Redesigning a small binder against the glycerol operon regulatory protein

The target was the glycerol operon regulatory protein from Actinomycetes, and the site posed a mixed chemical problem. Greasy patches sat beside strand backbone that needed hydrogen-bonding partners, with arginines and small polar side chains scattered between them. A binder had to cover the first, pair with the second and avoid clashing in charge with the third. All structures and outcomes here were computed, not measured, so experiments might disagree.

Target sequence: MTILPEPRRTTHSANRGGTAGDGAGSIKSAERVLRILDLLAGQPDGLAAPEIRSALGLPKSSLHGLLRVLCDRGYVFIDARVRRYRIGIRAWEVGQAYSRIRNVAVLVGPVMRELRDQLNETVQLAVLDGLDNLYLAKVDSEQPLRLVSGVGLRLPAHTTALGKVLLADLPTEELRRRLAGVTLARFNSRTIGDTPRLLRVLAEVRQAGYAEDDGEYTVGLFCVAVPVRDPAGTVVAALSCSMPSARAGVGPERAPNFLPALRACATRLGALMAPLPDPQDGLALGG

Starting binder, 63 residues: MKIDENYELEIRIDRENNRVKAFQFFVDKKTGIRYLLPEYFEVKFTDEELERFIEIIKKEFGL

Computed backbone of the complex, before any changes:
């Protein structure tokens, strides 16, 4: 994961320095706890306290108190041998109360396995949450060389084929609103790191009806993604296949080879995923 | 091992399962923190392929 040092969006809201009300200060502690959890979620080997402080820009005294509460309540665990903090079991327990991702994965699994069998490349399903894509389901390639990824993971949408498909479906005004004041994280030399270029790419994605990701986050990875539309035409998710770039070949014709299978599967998935009772409970934003 | 601007590669050899895994890390220059990318590549080798791979590694590093 790269949860870059920018945890959840501090985007166009410059409210981090809000000294107006006492409520703002109380909310700051809650925000900081959540930021610590988000940071540690991306650090399976944990972080030492100075590293957490540096990553989040927190005062030493504030961090100590927050970590103590988190450890006392089991949300964070300190490995005393190496003095590193990691996600604690209580976070897992709380996460189990949210079952909708698992329910969607069960629902779509057979159709996605059929697609994986047809393409023999890893296939993934995601939804948009703010400016991140959130993975709902995946079926791994059975080839000896393969990509391994997880469900429930979140990546910046601008860095992935899935995310670009989802962002491209947003109304222009909504897209601009979400991007206002946002600095796009640049992870490697291929990442789209500026908003004007992202907007041009998204316009092309909208016109073409699919997106590619050629190492824009994970070096050596090639992905093709298409929108998943319900019968009413609403984009409810994005579907991709992902493979090592070496198997994709070179040149502009890489994506066309995958599109017929992806689109046929996406139609079936859209019917399965037709209107969720609550778009936020139905795996975020319902596109 | 550096593979792109701010990226490092780590290779792990799991002899028990005949797998070689390639993990990528993003290194934040400001903090020095290494962020493990959640996606990684994995190769399942036959016994023969893995032994050959290990022989190459040992030779290249003088092991």
């Amino acid at each position: 994961m790269t949860i870059l040092p920018e945890p959840r969006r501090t985007t166009h809201s410059a409210n981090r320095g809000g000294t107006a009300g006492d409520g703002a200060g109380s909310i700051k502690s809650a925000e900081r706890v959540l930021r610590i959890l988000d940071l540690l979620a991306g650090q399976p080997d944990g972080l030492a306290a100075p590293e957490i402080r540096s990553a989040l820009g927190l005062p030493k005294s504030s961090l100590h108190g927050l970590l103590r509460v988190l450890c006392d309540r089991g949300y964070v665990f300190i490995d005393a041998r190496v003095r590193r903090y990691r996600i604690g079991i209580r976070a897992w327990e709380v996460g189990q109360a949210y079952s909708r991702i698992r329910n969607v994965a069960v629902l779509v699994g057979p159709v996605m396995r059929e697609l994986r069998d047809q393409l023999n490349e890893t296939v993934q399903l995601a939804v948009l949450d703010g400016l991140d894509n959130l993975y709902l389901a995946k079926v791994d390639s059975e080839q000896p060389l393969r990509l391994v990824s997880g469900v429930g993971l979140r990546l910046p949408a601008h860095t992935t084929a899935l995310g670009k498909v989802l962002l491209a479906d947003l109304p222009t005004e909504e897209l601009r609103r979400r991007l206002a004041g946002v600095t796009l994280a640049r992870f490697n030399s291929r990442t789209i790191g500026d908003t004007p270029r992202l907007l041009r790419v998204l316009a092309e994605v909208r016109q073409a009806g699919y997106a590619e990701d050629d190492g824009e986050y994970t070096v050596g990875l090639f992905c093709v993604a298409v929108p998943v539309r319900d019968p009413a035409g609403t984009v409810v998710a994005a579907l991709s296949c992902s493979m090592p770039s070496a198997r994709a070949g070179v040149g502009p014709e890489r994506a066309p080879n995958f599109l017929p299978a992806l689109r046929a599967c996406a139609t079936r998935l859209g019917a399965l995923m037709a209107p969720l009772p609550d778009p936020q409970d139905g795996l975020a934003l319902g596109g | 091992m550096k593979i792109d601007e701010n990226y490092e590669l780590e290779i792990r050899i799991d002899r028990e399962n005949n797998r070689v895994k390639a993990f990528q890390f993003f290194v934040d220059k400001k903090t020095g923190i290494r962020y493990l990318l959640p996606e990684y590549f994995e190769v399942k080798f036959t016994d023969e392929e893995l032994e050959r791979f290990i022989e190459i590694i040992k030779k290249e590093f003088g092991l």

The starting binder laid its strand 5 along a target strand, with Y40, E42 and K44 pairing through their backbones with the target's V148, R146 and P144. Its other strands, the loop before strand 5 and a C-terminal helix filled in around that pairing. This design was the first parent. Each round was compared with the parent of the moment, and a variant replaced it only if predicted to bind better.

The first round combined Q24T+D28L+L36Y, and basically it pushed predicted binding downward. In the parent, Q24 on strand 3 lay against the target's T218 and V219 and hydrogen-bonded to the backbone of V219, while L36 on strand 4 touched P44. D28 had no steady contact. The variant's complex could not be placed reliably, so no new contacts explained the loss. Threonine's shorter, amide-free side chain may have been a poor stand-in for Q24. The parent stayed.

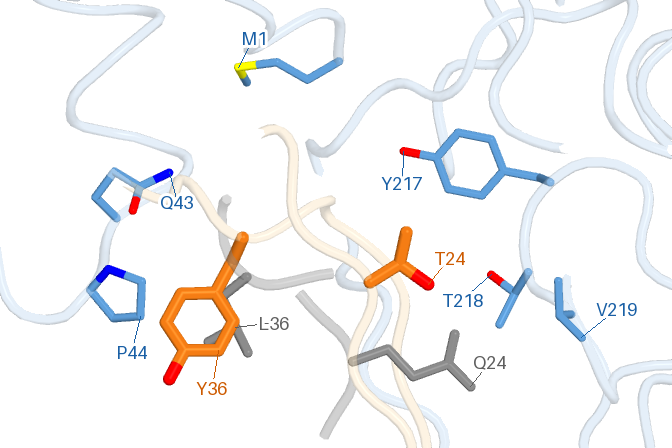
Close-up of L36Y and Q24T, with the old side chains gray, the new ones orange and target residues including Q43, P44, T218 and V219 blue. Dashes in these pictures mark polar contacts in a single prediction; the discussion ignores those that don't recur across predictions.

The next round was P38V+Y40W; if tested, it should come out far behind the parent, according to the model. P38, in the loop before strand 5, had rested on the target's L153 and L155. Y40, at the start of that strand, had paired with V148 through its backbone and covered it with its ring. Again the variant had no dependable placement, so the contacts could not show which mutation did the harm. The bulkier tryptophan may have fitted poorly beside V148. Neither mutation was kept.

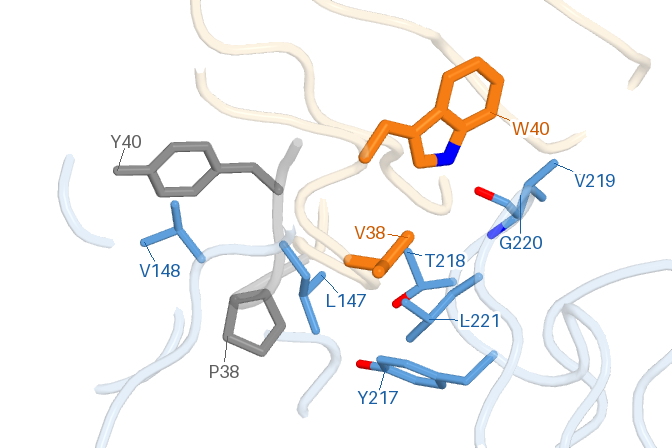
Close-up of Y40W and P38V, the variant laid onto the earlier design's pose, with target residues including L147, V148 and Y217.

Predicted binding after I33K+E39Q+V43W was on par with that of the parent. On strand 4, I33 had packed against the target's E51 and A55; K33 only grazed G57. In the loop, Q39 held on to L147 and T218 and added S149. On strand 5, W43 still covered L145, as V43 had. The binder also shifted, losing contacts from I3 and Y7 but gaining a salt bridge from K21 to D45. Gains and losses may simply have cancelled. The parent stayed.

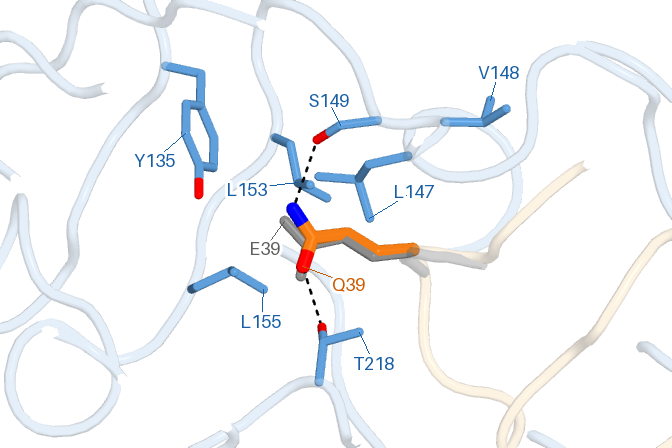
Close-up of E39Q, the old binder laid onto the new pose, with target residues including Y135, L147, S149 and T218.

With R19E+E39D, the parent was matched as a predicted binder of the target. R19 on strand 3 had sat near the target's R146, like charge facing like; E19 made no steady contact. D39 gave up L147 and T218 and instead hydrogen-bonded with Y135 and S149. The pose moved, and D4 lost a hydrogen bond with S189. Easing the repulsion at R146 may have been offset by such losses. The parent was unchanged.

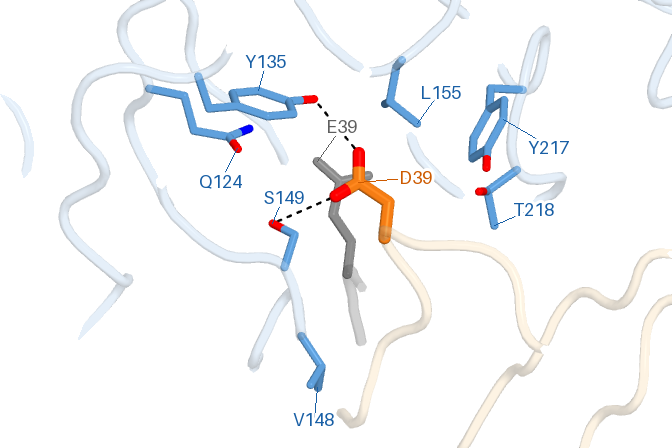
Close-up of E39D, with target residues including Y135, S149, L155 and T218.

Y35L came alone, and basically it pushed predicted binding upward. Y35, on strand 4, had lain against the target's P5 and L39; L35 packed on L47 instead. The whole binder shifted with it, so that L9 reached V219 and the backbone of L36 bonded to Q43, though Y7 and D4 lost hydrogen bonds. A purely nonpolar side chain probably suited this leucine-rich patch better than one carrying a hydroxyl. Y35L was carried forward.

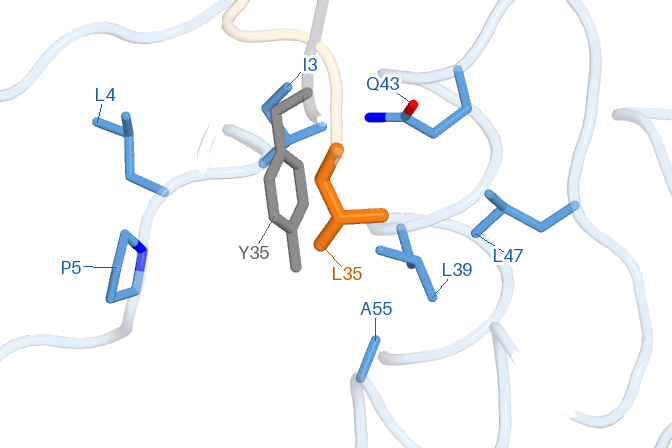
Close-up of Y35L, with target residues including L4, P5, L39 and L47.

F23E was also a single mutation; if tested, it should come out level with the new parent, by prediction. Residue 23, on strand 3, had no steady contact with the target as phenylalanine and none as glutamate. That probably explains why the swap hardly registered. The parent kept F23.

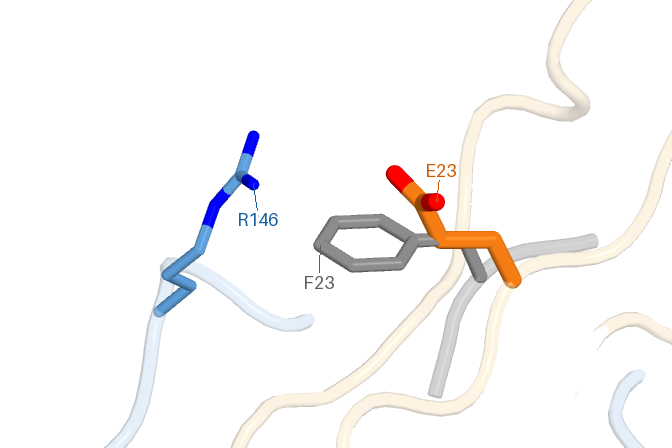
Close-up of F23E, with the target residue R146.

Predicted binding after Y7L+E49R was worse than that of the parent. Y7 on strand 2 had packed on the target's F187; L7 slid to N188 and V219. E49, on the helix, had rested against R247, and R49 lost that contact. Putting a positive charge near an arginine was probably unhelpful, but the pose shifted too, and the round could not divide the blame. Both mutations were dropped.

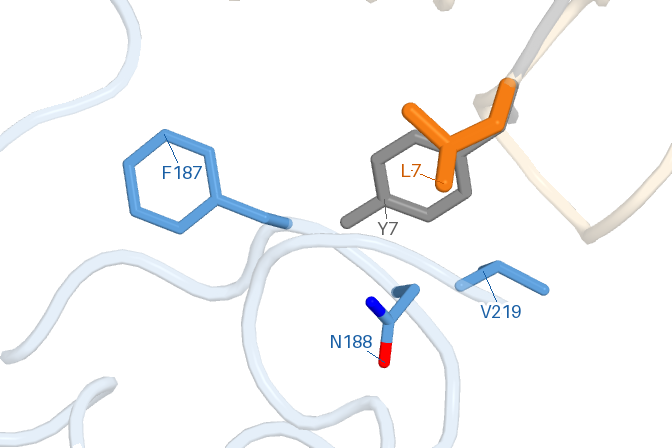
Close-up of Y7L, the old binder laid onto the new pose, with target residues F187, N188 and V219.

With D4A, the parent was outperformed as a predicted binder of the target. D4, on strand 1, had only grazed R186, F187 and N188 in this parent. A4 packed on F187, at the cost of a contact between V43 and P244. The likely reason is that a small nonpolar side chain sits more comfortably against an aromatic ring than a charged one does. D4A joined Y35L in the parent.

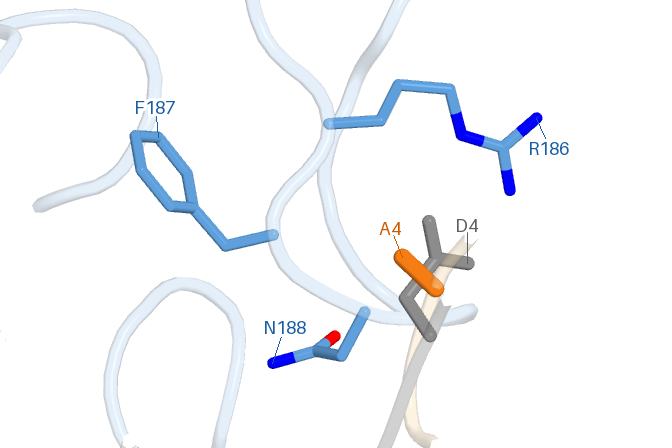
Close-up of D4A, with target residues R186, F187 and N188.

The next round paired F23E+I33Q, and basically it pushed predicted binding upward. E23 again touched nothing steadily. Q33, on strand 4, kept the contact with the target's E51 and added a hydrogen bond with S54, while F61 on the helix gained V219. Because F23E alone had been level on an earlier parent, I33Q is the likelier source of the gain, its polar amide suiting the serine. Both mutations were carried forward.

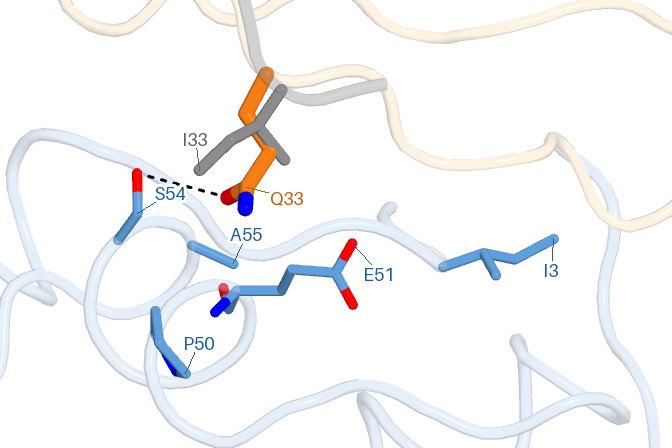
Close-up of I33Q, with target residues including P50, E51, S54 and A55.

Then came E39Y+Y40L+F53M; if tested, it should come out far behind the parent, by prediction. Y39 still touched L147, L155, Y217 and L221 and reached Q124 and S242. L40 still covered V148 but lost the backbone pairing there. On the helix, M53 packed on G220 and A246, which F53 had merely brushed. Q24 also lost its contacts with T218 and V219. The broken strand pairing may have cost most, though no mutation was isolated. The parent stayed.

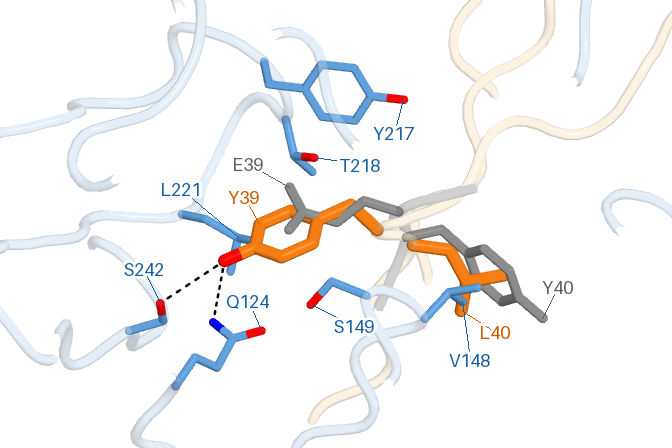
Close-up of E39Y and Y40L, with target residues including Q124, V148, T218 and S242.

Predicted binding after F41L+E42D was on par with that of the parent. F41, on strand 5, had spread over the target's L147, T218, G220 and L221; L41 held only G220 and L221. D42 kept both the backbone pairing with R146 and the negative charge. That conservative swap may have helped limit the damage, even as Q33 lost its hydrogen bond with S54. The parent was unchanged.

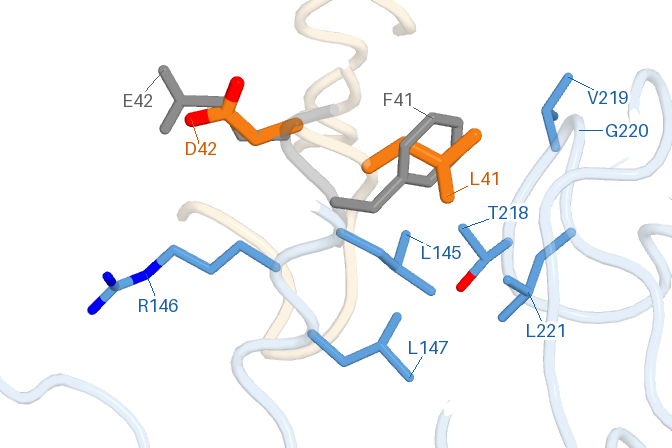
Close-up of F41L and E42D, with target residues including R146, L147, G220 and L221.

With Y7I+A22V+E39Q, the parent was outperformed as a predicted binder of the target. I7 kept the contact with F187, and V22 on strand 3 just brushed V219. Q39 held T218, L147, L155 and Y217, gained a hydrogen bond with Y135 and let go of L221. An uncharged amide probably suited these polar neighbors at least as well as a carboxylate, but the three mutations came together and the credit cannot be split. All three entered the parent.

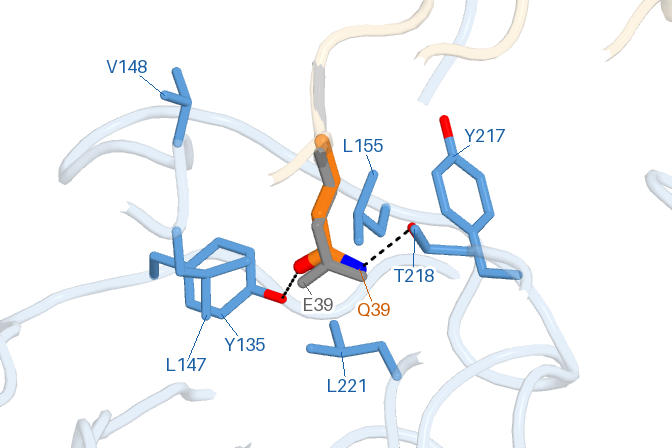
Close-up of E39Q, with target residues including Y135, L147, Y217 and T218.

The round L36F+E42Y+V43E basically pushed predicted binding downward, and by a wide margin. F36 kept its backbone bond to Q43 and added P44. Y42 kept its backbone pairing with R146. E43 formed a salt bridge with R247 but left L145, and K44 lost its backbone pairing with P144. The new salt bridge evidently did not make up for the rest, perhaps because a charged side chain replaced a greasy one beside L145. None of the three was kept.

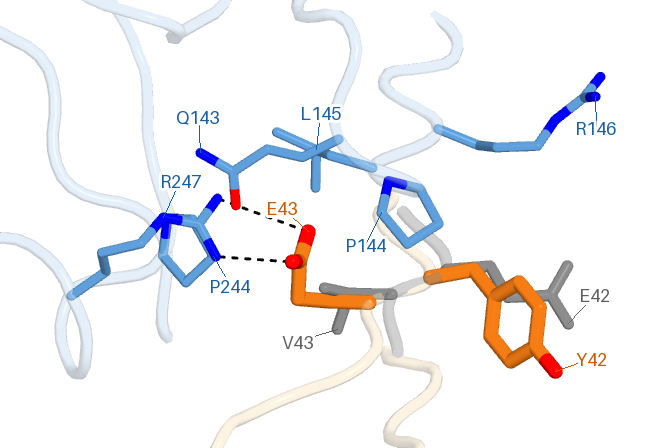
Close-up of V43E and E42Y, with target residues including L145, R146, P244 and R247.

The next variant was A4V+P38E; if tested, it should come out behind the parent, by prediction. V4 left F187 for the target's E6, and E38 left L153 for G42. F26, on strand 3, also lost the target's L4. Glutamate's charge probably made it a poor replacement for proline against a leucine, though the round did not separate the two mutations. The parent stayed.

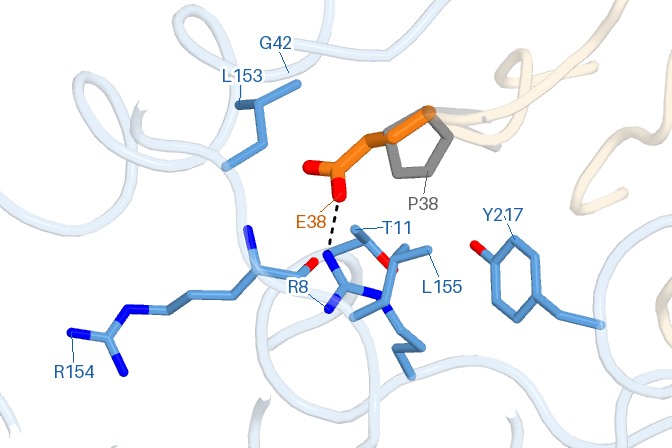
Close-up of P38E, with target residues including G42, L153, L155 and Y217.

Predicted binding after Q33I+V43R+I56L was far worse than that of the parent. I33 packed on E51 but could not hydrogen-bond through its side chain, and Q33's contact with S54 was gone. R43 bonded with T122 and S141 but left L145 and came near R247. On the helix, L56 kept I56's contacts with S245 and A246. Like charges at R43 and R247 may have contributed, though other contacts also fell away. Nothing was carried forward.

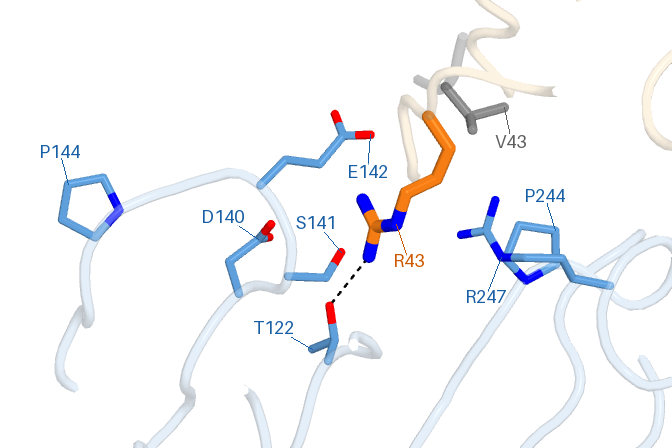
Close-up of V43R, with target residues including T122, S141, E142 and R247.

With Q24Y+L37M, the parent remained by far the better predicted binder of the target. Y24 kept the same listed contacts as Q24, with T218 and the backbones of Y217 and V219. M37, in the loop, kept F187 but exchanged Y217 for L4. Contacts from I3, A4 and F26 disappeared. Tyrosine's extra bulk may have disturbed the fit, but the contacts do not fully explain so large a drop. The parent was unchanged.

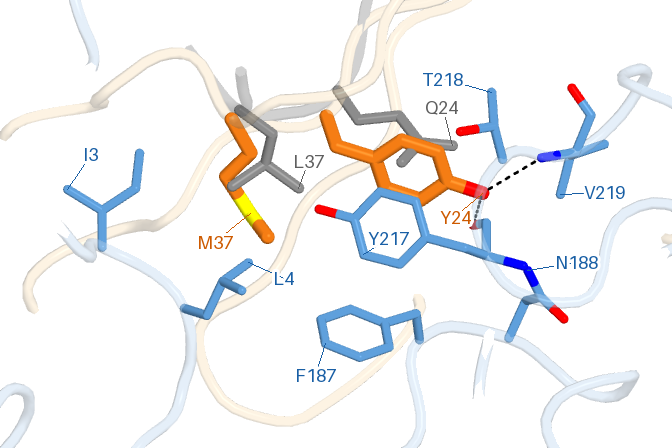
Close-up of Q24Y and L37M, with target residues including L4, F187, Y217 and V219.

E42Y was then tried alone, and basically it pushed predicted binding far downward. Y42 kept the backbone pairing with R146 and even added V148, yet I3 lost N188, T31 lost its hydrogen bond with S54 and V43 lost P244. The likely cost was the negative charge beside R146, which E42D had preserved. This also made E42Y a probable contributor to the earlier failure alongside V43E. The parent stood.

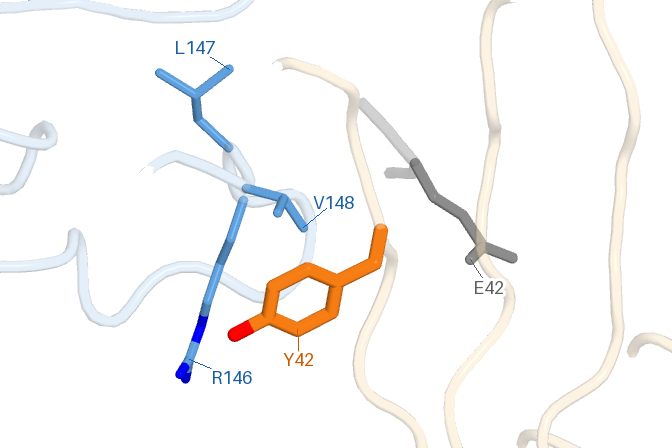
Close-up of E42Y, with target residues R146, L147 and V148.

The best design overall was therefore the parent from the Y7I+A22V+E39Q round. It carried D4A, Y7I, A22V, F23E, I33Q, Y35L and E39Q, and was predicted to bind far better than the starting binder.

Final binder: MKIAENIELEIRIDRENNRVKVEQFFVDKKTGQRLLLPQYFEVKFTDEELERFIEIIKKEFGL

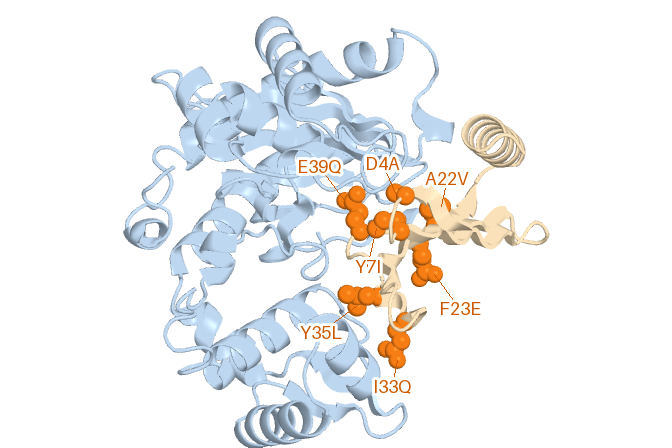
The whole final complex, with the target pale blue, the binder pale orange and the side chains that differ from the start shown as orange spheres.

The predictions favor a binder that keeps strand 5 paired with the target's P144, R146 and V148. Within it, E42 should stay acidic: aspartate was tolerated alongside F41L, while tyrosine alone was strongly unfavorable. Y40 is best left alone, since both replacements fell in badly losing rounds, though never by themselves. Position 43 seems to want a nonpolar side chain against L145; glutamate and arginine both lost that contact in poor combinations. On strand 4, a leucine at 35 suits the greasy patch around L4, L39 and L47, and a glutamine at 33 probably suits S54. Near F187, a small nonpolar residue at 4 is favored, with isoleucine acceptable at 7. In the loop, P38 looks worth keeping against L153, and glutamine works at 39 among Y135, T218 and Y217. Q24 and L37 are also safer unchanged, although their replacements were never isolated. What to avoid is added positive charge near R247, bulky swaps on the pairing strand, and trusting a new contact by itself: several variants gained one and were still predicted to bind worse.